Nanobody designs against quinol monooxygenase YgiN from Oryzihumus

Target sequence: MTVLVEMDMPMPRELIEALGDKMGVHTKAPEGLVSHVLSETGEGCHVMDIWDSPEMFERFRDSELVPQMMSFLQERGMTPPEHLPDPKYTPVYDLVRGS

Starting nanobody, numbered sequentially along the chain: QVQLQESGGGLVQAGGSLRLSCAASGNINSISLFGWYRQAPGKEREFVAGITYGRSTTYADSVKGRFTISRDNAKNTVYLQMNSLKPEDTAVYYCAVIVVRYGRPVRLTQYWGQGTQVTVSS

Co-folded model of the target and the binder:
């Protein structure tokens, strides 16, 4: 079931962009990713993704995002957070791409 | 709970070699990330080398080509082979591991060893 995946990342934009570059997200989209939207907030970034299923997002998170984030933080001497933001899943009933 | 024990430090002449070991006990899983760090007197702790469970490696520029990190997943042990040692490599070397627990939320915990002294004389 196609889902909207939302998370609030309390990381500065520069750090999230550098992690995305390390992972190559703009070169090859992960399997099951329909769209990826990052917006800036006063406290960090808001992620608003559309995925083919929660399971496909979680597979990407567990196999790609988490290992790459840990390596990224280690290289910069940064302490990892005690936990990641929990995603909020909302069913998508209608999706229209603009031209 | 994870405990880390470093060994293999000591005094060595410049140009020499040492091999550090770090044995981990406790709950280590297949996504753990091991690393070596060092801290010289009066300096901040710096990253030296890291290795994933799948043995993908990363090195600080100052040690590339001279140091090699490896791991034995069956023994939960990570190694740092240090060749062509320089006086500038003199530091306390620390082993660290990040352990991931999947769930709601996904949890990350970093554990540190006590450190082992490496001294390189000219």
């Amino acid at each position: 079931m196609t889902v909207l995946v939302e998370m609030d990342m309390p990381m500065p934009r520069e750090l999230i962009e550098a992690l995305g570059d390390k992972m190559g997200v703009h070169t090859k989209a992960p399997e099951g990713l329909v769209s990826h939207v990052l917006s800036e907030t006063g406290e960090g970034c808001h992620v608003m993704d559309i995925w083919d299923s929660p399971e496909m997002f979680e597979r990407f998170r567990d196999s790609e995002l988490v290992p790459q984030m840990m390596s990224f933080l280690q290289e910069r001497g940064m302490t990892p957070p005690e936990h990641l933001p929990d995603p909020k899943y909302t069913p998508v009933y209608d999706l229209v791409r603009g031209s | 709970q994870v405990q880390l024990q470093e060994s293999g430090g000591g005094l060595v002449q410049a140009g020499g070699s040492l091999r550090l070991s770090c044995a981990a006990s406790g709950n280590i899983n297949s996504i753990s990330l091991f690393g070596w760090y060092r801290q010289a007197p009066g300096k901040e702790r710096e990253f030296v080398a890291g290795i994933t469970y799948g043995r993908s490696t990363t090195y600080a520029d100052s040690v590339k080509g001279r140091f090699t990190i490896s791991r034995d997943n069956a023994k939960n042990t990570v190694y740092l082979q240090m060749n062509s040692l320089k006086p500038e490599d003199t530091a306390v070397y620390y082993c660290a591991v990040i352990v991931v627990r999947y769930g709601r939320p996904v949890r990350l915990t970093q554990y540190w060893g006590q450190g082992t002294q490496v001294t390189v004389s000219s």

All structures and changes in binding described here were predicted by computer, and none was measured in an experiment.

Design 1. V100F, in CDR3, was predicted to be very damaging relative to the starting nanobody. Val100 had rested against Val66 and Met70 on a helical stretch of the target, and with phenylalanine the complex could not be modelled reliably. The site is hydrophobic, but the ring probably needed more room than it offered.

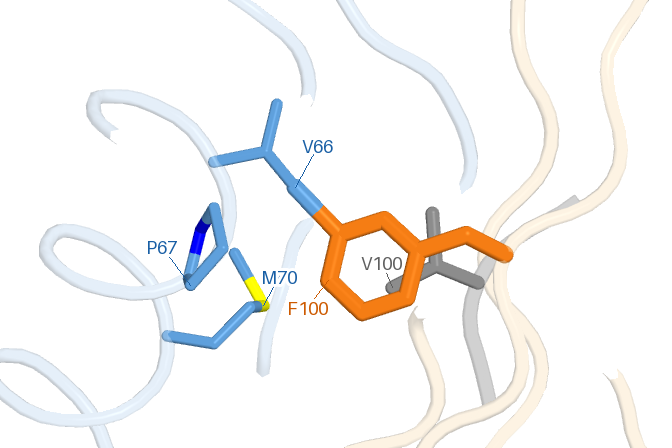
V100F with target Val66, Pro67 and Met70, showing the old side chain in gray, the new one in orange and the target's residues in blue. These views use one predicted model apiece and draw its polar contacts as dashes; the text counts only contacts that most of the models share.

Design 2. G50S/Y102F/L108I scored far below the starting nanobody and gave no dependable binding arrangement. Gly50 in CDR2 had only grazed target Gln74. In CDR3, Tyr102 had hydrogen-bonded to the backbone of target Asp62, and Leu108 had packed against target Met70, Pro80 and Pro81. Crowding at position 50 or loss of the tyrosine hydroxyl could have mattered, but the edits were not separated.

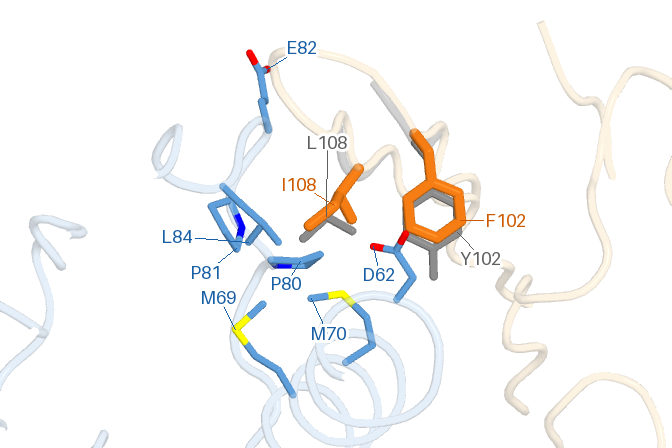
L108I and Y102F with target residues including Asp62, Met70, Pro80 and Pro81.

Design 3. L108Y was expected to hurt badly. Besides its nonpolar contacts, Leu108 had formed a backbone-to-backbone hydrogen bond with Glu82 in a target loop. The tyrosine variant could not be placed with confidence, which suggested that a long ring with a polar tip fitted poorly among the target's methionine and prolines.

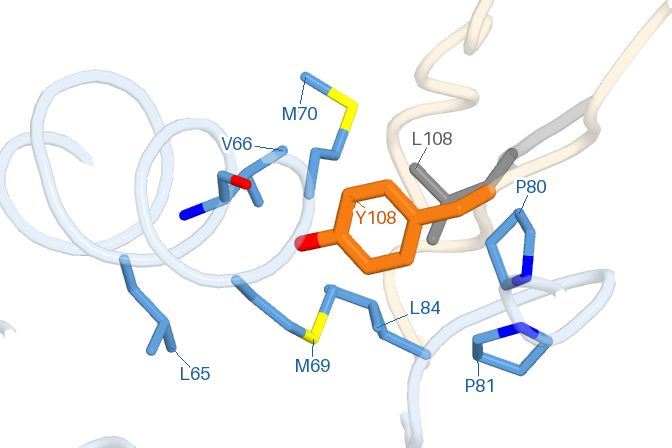
L108Y laid onto the earlier design's pose, with target residues including Met70, Pro80, Pro81 and Leu84.

Design 4. G35S, in CDR1, scored below the starting nanobody. Gly35 had made only glancing contact with target Gln74, and the serine variant had no reliable modelled complex. Glycine may have been leaving space that even a small side chain would intrude on.

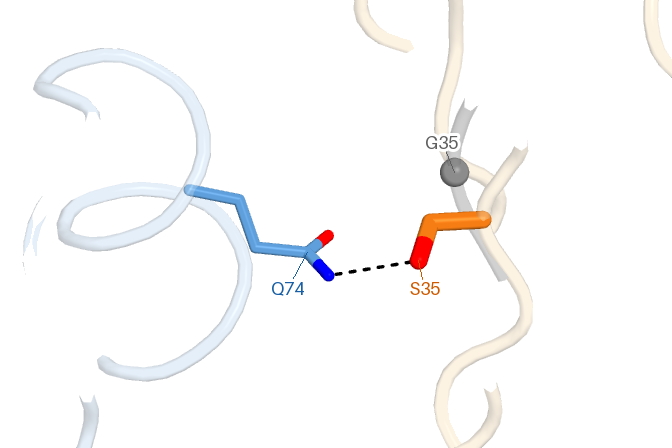
G35S with target Gln74.

Design 5. L108I, this time alone, was predicted to be advantageous and became the working design. Isoleucine kept leucine's contacts with target Met70, Pro80, Pro81 and Glu82 and also reached Leu84, although binder Val100 lost touch with Met70 in this model. Branching closer to the backbone seemed to suit the nonpolar patch without adding volume. The result also pointed to G50S, Y102F or the combination as the trouble in design 2.

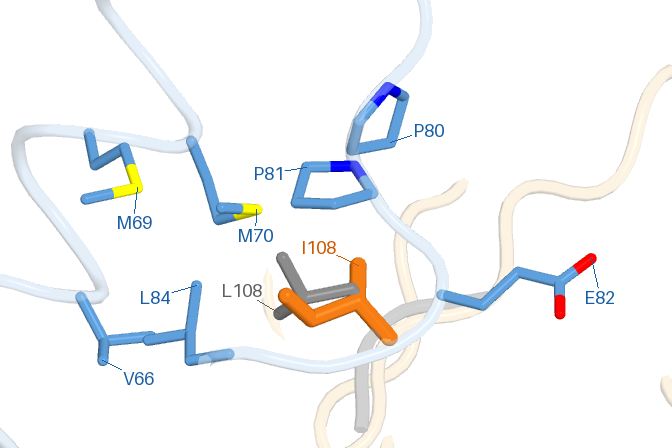
L108I with target residues including Met70, Pro80, Pro81, Glu82 and Leu84.

Design 6. Y102L/P105R/R107Y, all in CDR3, scored far above the working design and replaced it. Leu102 stayed against target Asp62 but gave up tyrosine's hydrogen bond there and its contact with Val66. Arg105 kept proline's packing on target His83 and added a salt bridge to Asp86, while Tyr107 settled against His83, which arginine had only skimmed. Nearby, binder Gly103 gained a backbone hydrogen bond to target Arg61, binder Val106 reached Val66, and binder Ile108 reached His83. Both charge pairing and ring packing were plausible contributors, though this design could not divide the credit.

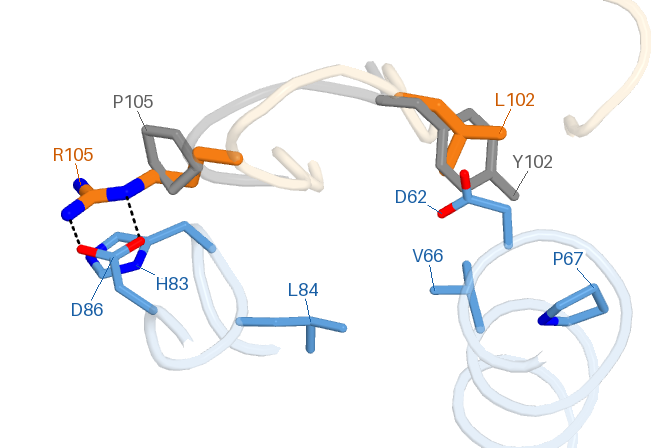
P105R and Y102L with target residues including Asp62, Val66, His83 and Asp86.

Design 7. L33Y/T58N/V100I was expected to hurt considerably. In CDR1, Leu33 had packed on target Met70 and Ser71, whereas tyrosine lay against Pro67 and Met70. Asn58 in CDR2 preserved threonine's hydrogen bond and packing with target Glu75, and Ile100 met target Val66 and Met70 as valine had. Extra bulk around Met70 was a possible cause, but so little changed that the contacts did not explain the size of the drop.

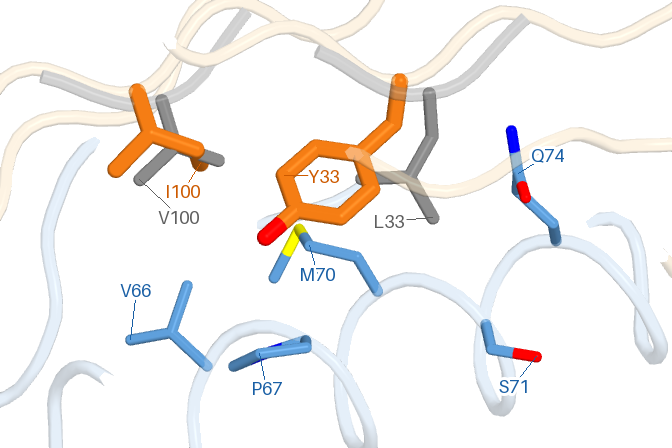
L33Y and V100I with target Val66, Pro67, Met70, Ser71 and Gln74.

Design 8. T58R was predicted to be tolerated, scoring about level with the working design, and was not kept. Threonine had hydrogen-bonded to target Glu75. Arginine formed a salt bridge with that residue and hydrogen bonds with target Ser71 and Gln74. The cost of ordering a long side chain and stripping water from its charge may have cancelled the new interactions.

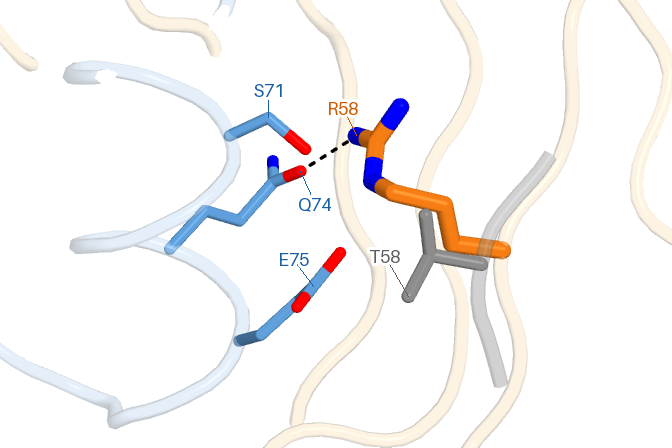
T58R with target Ser71, Gln74 and Glu75.

Design 9. G35S, now made on the improved CDR3, scored far below the working design. Serine pressed against target Gln74, which glycine had hardly reached. Elsewhere, binder Arg104 gained a backbone hydrogen bond to target Arg61, and binder Ile108 lost contact with target His83. Filling the space beside Gln74 may have shifted how the whole nanobody sat.

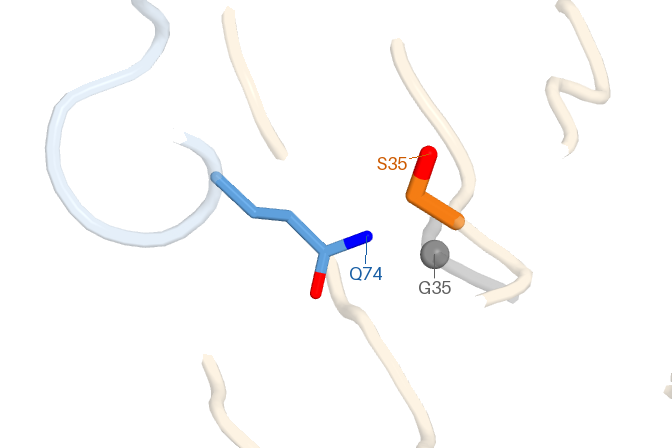
G35S with target Gln74.

Design 10. Y107R, which undid one edit of design 6, was predicted to be highly damaging. Tyrosine's packing on target His83 gave way to faint contact with Glu82 and His83, and binder Gly103 lost its hydrogen bond to target Arg61. This isolated Tyr107 as important to the working design. Its ring probably supported the loop against the histidine better than a flexible arginine did, even with an acidic residue close by.

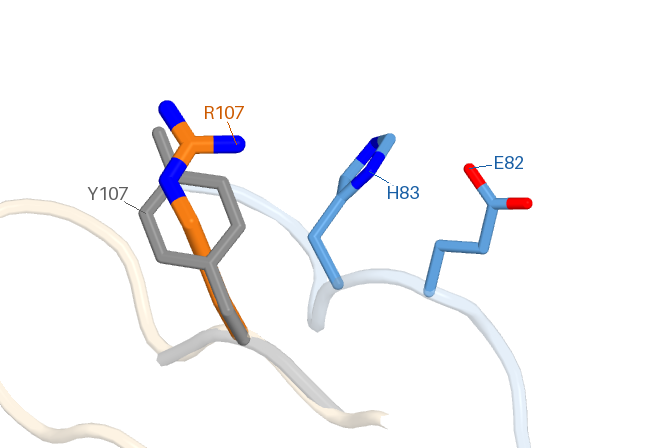
Y107R with target Glu82 and His83.

Design 11. G50A/V100I/Q110L was expected to hurt a great deal. Ala50, like glycine, scarcely met target Gln74, and Ile100 retained valine's contacts. Gln110 in CDR3 had packed on target Pro80, but leucine largely fell away from it despite being more hydrophobic. Binder Ile98 gained contact with Gln74, while binder Phe34 lost its backbone hydrogen bond to that residue. A disturbed fit around Gln74 was one possible explanation, though no single edit could be blamed.

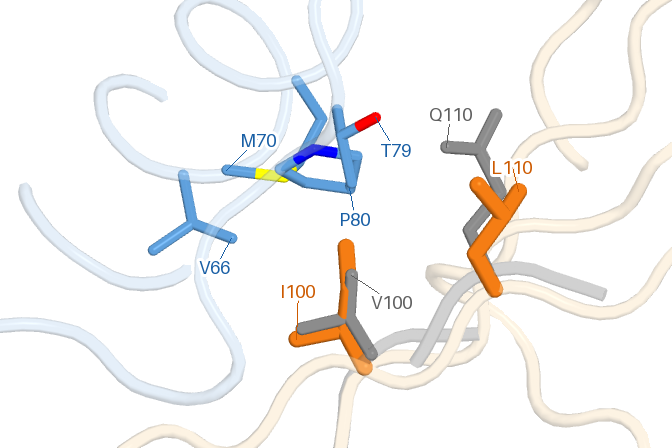
V100I and Q110L with target Val66, Met70, Thr79 and Pro80.

Design 12. L102A/G103P/Y107L fell far below the working design. Ala102 lost most of leucine's contact with target Asp62, Pro103 lacked glycine's backbone hydrogen bond to target Arg61, and Leu107 only brushed target Glu82 and His83. Binder Arg105 also came away from His83, and binder Val106 from target Val66. Smaller side chains and a proline-constrained backbone appeared together to loosen much of CDR3.

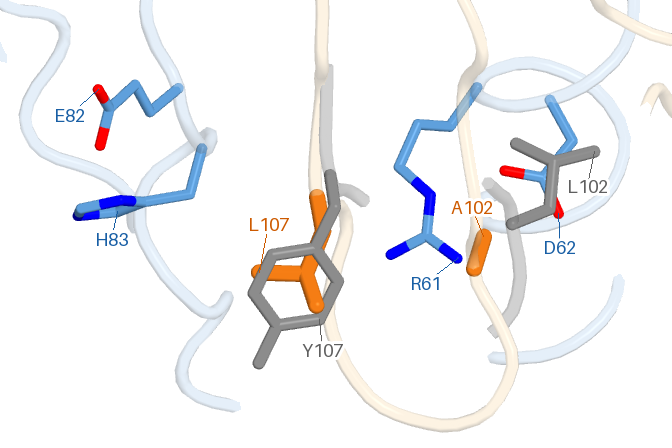
Y107L and L102A with target Arg61, Asp62, Glu82 and His83.

Design 13. G50L/T58R/Y107D was predicted to be severely damaging and yielded no trustworthy complex. Because T58R had been tolerated alone, the other edits were the likelier causes. Leucine added bulk where Gly50 had sat near target Gln74, and aspartate replaced the ring on target His83 with a negative charge near target Glu82.

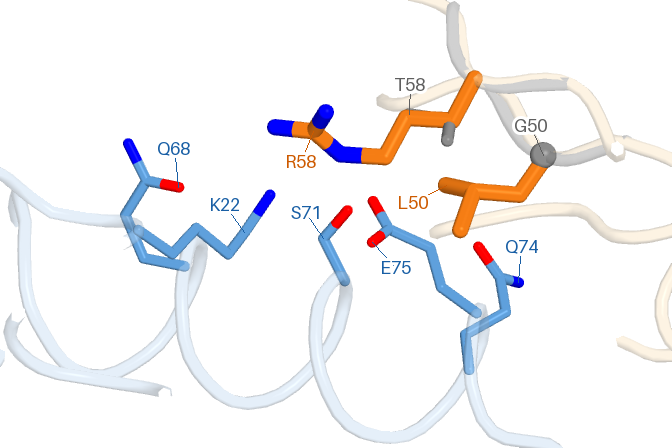
T58R and G50L laid onto the earlier design's pose, with target residues including Ser71, Gln74 and Glu75.

Design 14. I31N, in CDR1, was expected to help and was carried forward into the working design. Neither isoleucine nor asparagine made lasting contact with the target, so the contacts did not account for the gain. A polar residue may simply have suited the shape or solvent exposure of this loop better.

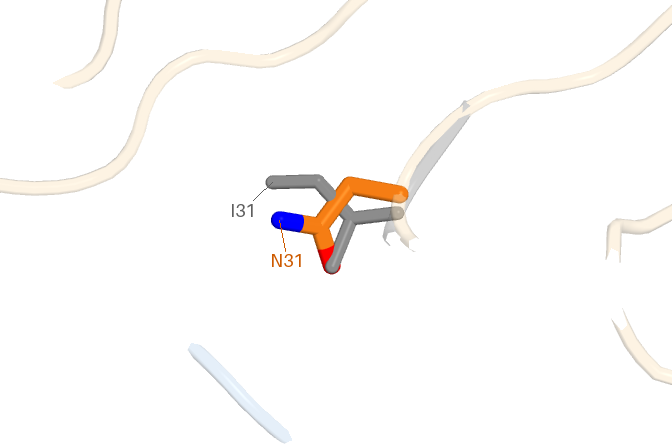
I31N, with no target residue close enough to be drawn.

Design 15. T58R, retried alongside Asn31, scored about the same as the working design. Arginine again formed a salt bridge with target Glu75, hydrogen-bonded to Gln74 and lay against Ser71. The wider polar network brought no predicted advantage over threonine's short hydrogen bond to Glu75, and Thr58 stayed.

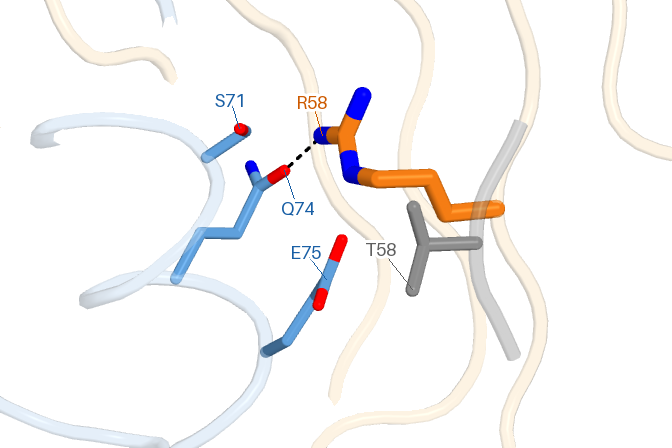
T58R with target Ser71, Gln74 and Glu75.

Design 16. L102E/R105K/Y107W was expected to hurt substantially. Glu102 occupied leucine's place against target Asp62, bringing negative charges together. Lys105 kept the salt bridge to target Asp86 but lost arginine's packing on His83, while Trp107 stayed against His83 as tyrosine had. Binder Val100 also lost contact with target Met70. Charge repulsion was the most evident liability, although it was not tested alone.

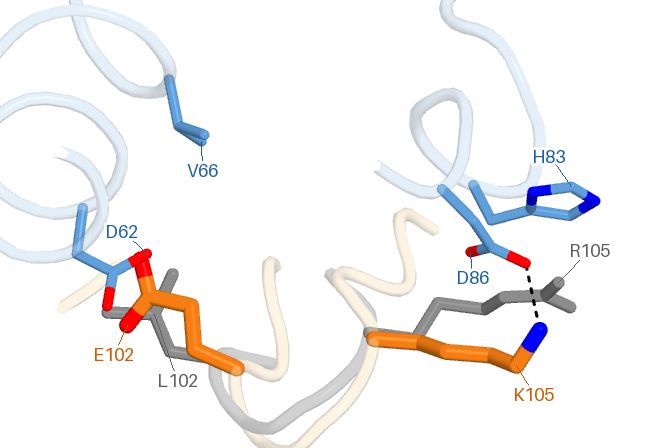
L102E and R105K with target Asp62, Val66, His83 and Asp86.

Design 17. I51P/G103K/I108V scored far below the working design. Position 51 in CDR2 stayed at the fringe of the interface near target Gln74, though proline could have strained its backbone. Lys103 lost glycine's hydrogen bond to target Arg61. Val108 still met target Met70, Pro80 and Glu82 but no longer reached Pro81, His83 or Leu84, and binder Val100 slipped off Met70. Valine looked too short for the patch, but any of the edits could have contributed.

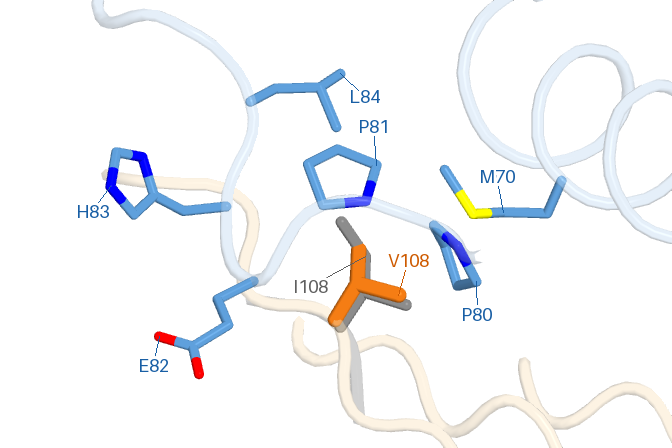
I108V with target Met70, Pro80, Pro81, Glu82, His83 and Leu84.

Design 18. L33H/I51M/R105L was predicted to be damaging. His33 traded leucine's contact with target Ser71 for one with Pro67, as tyrosine had done, and Met51 remained marginal to target Gln74. Leu105 lay against target Asp86 without arginine's salt bridge or its packing on His83. Leaving that acid without its partner was a plausible cost, inseparable here from the ring at position 33.

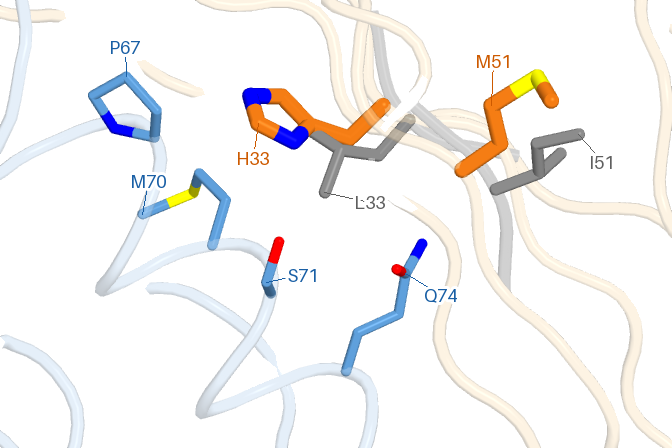
L33H and I51M with target Pro67, Met70, Ser71 and Gln74.

Design 19. G35S, made on the Asn31 working design, was expected to hurt greatly. Serine both packed against and hydrogen-bonded to target Gln74, where glycine had made almost no contact, so the contacts alone did not explain the loss. With designs 4 and 9, this suggested that the free space or backbone freedom of glycine was worth more than an added bond.

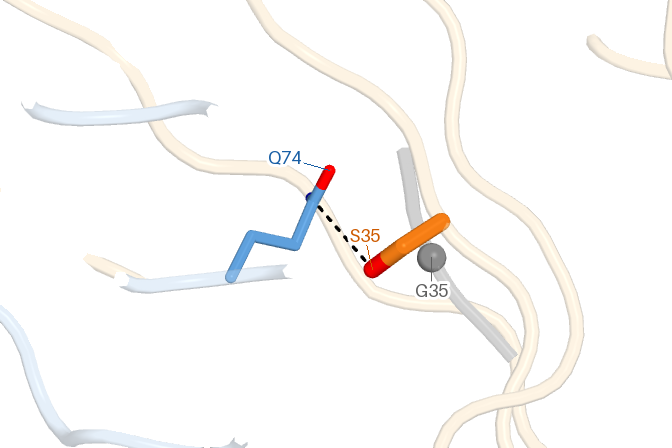
G35S with target Gln74.

The best nanobody overall was design 14, which carried I31N/Y102L/P105R/R107Y/L108I. It scored far above the starting nanobody, and its interface was predicted with confidence.

Final sequence: QVQLQESGGGLVQAGGSLRLSCAASGNINSNSLFGWYRQAPGKEREFVAGITYGRSTTYADSVKGRFTISRDNAKNTVYLQMNSLKPEDTAVYYCAVIVVRLGRRVYITQYWGQGTQVTVSS

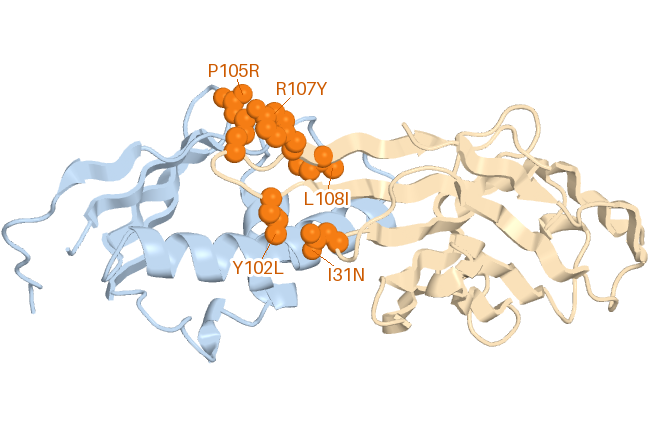
The whole final complex, with the target in pale blue, the binder in pale orange and the side chains that differ from the start as orange spheres.

The predictions favored a binder that covered the target's nonpolar surface with medium-sized aliphatic side chains. Binder Leu33, Ile98, Val100 and Ile108 surrounded target Met70, with Ile108 and Gln110 resting on Pro80. Isoleucine was preferred to leucine at 108, and aromatic rings at 100 or 108 were strongly disfavored. The backbones of binder Val106 and Ile108 paired with target Leu84 and Glu82, and those of binder Gly103 and Arg104 bonded to target Arg61.

Along the target's loop, the models favored tyrosine at binder position 107 against His83. The best design also paired binder Arg105 with target Asp86 and set uncharged Leu102 beside target Asp62, although neither edit was tested alone. On the helical side, binder Phe34 held target Gln74 through its backbone, framework Phe47 packed on Gln74 and Glu75, and either threonine or arginine at 58 served as a partner for Glu75. Asparagine was preferred to isoleucine at 31, away from the target.

The predictions argued most clearly for keeping binder Gly35 and Tyr107. On the weaker evidence of combined edits, they also discouraged replacing Gly50 or Gly103, putting a ring at 33, enlarging Val100, shortening Ile108, and placing acidic residues at 102 or 107.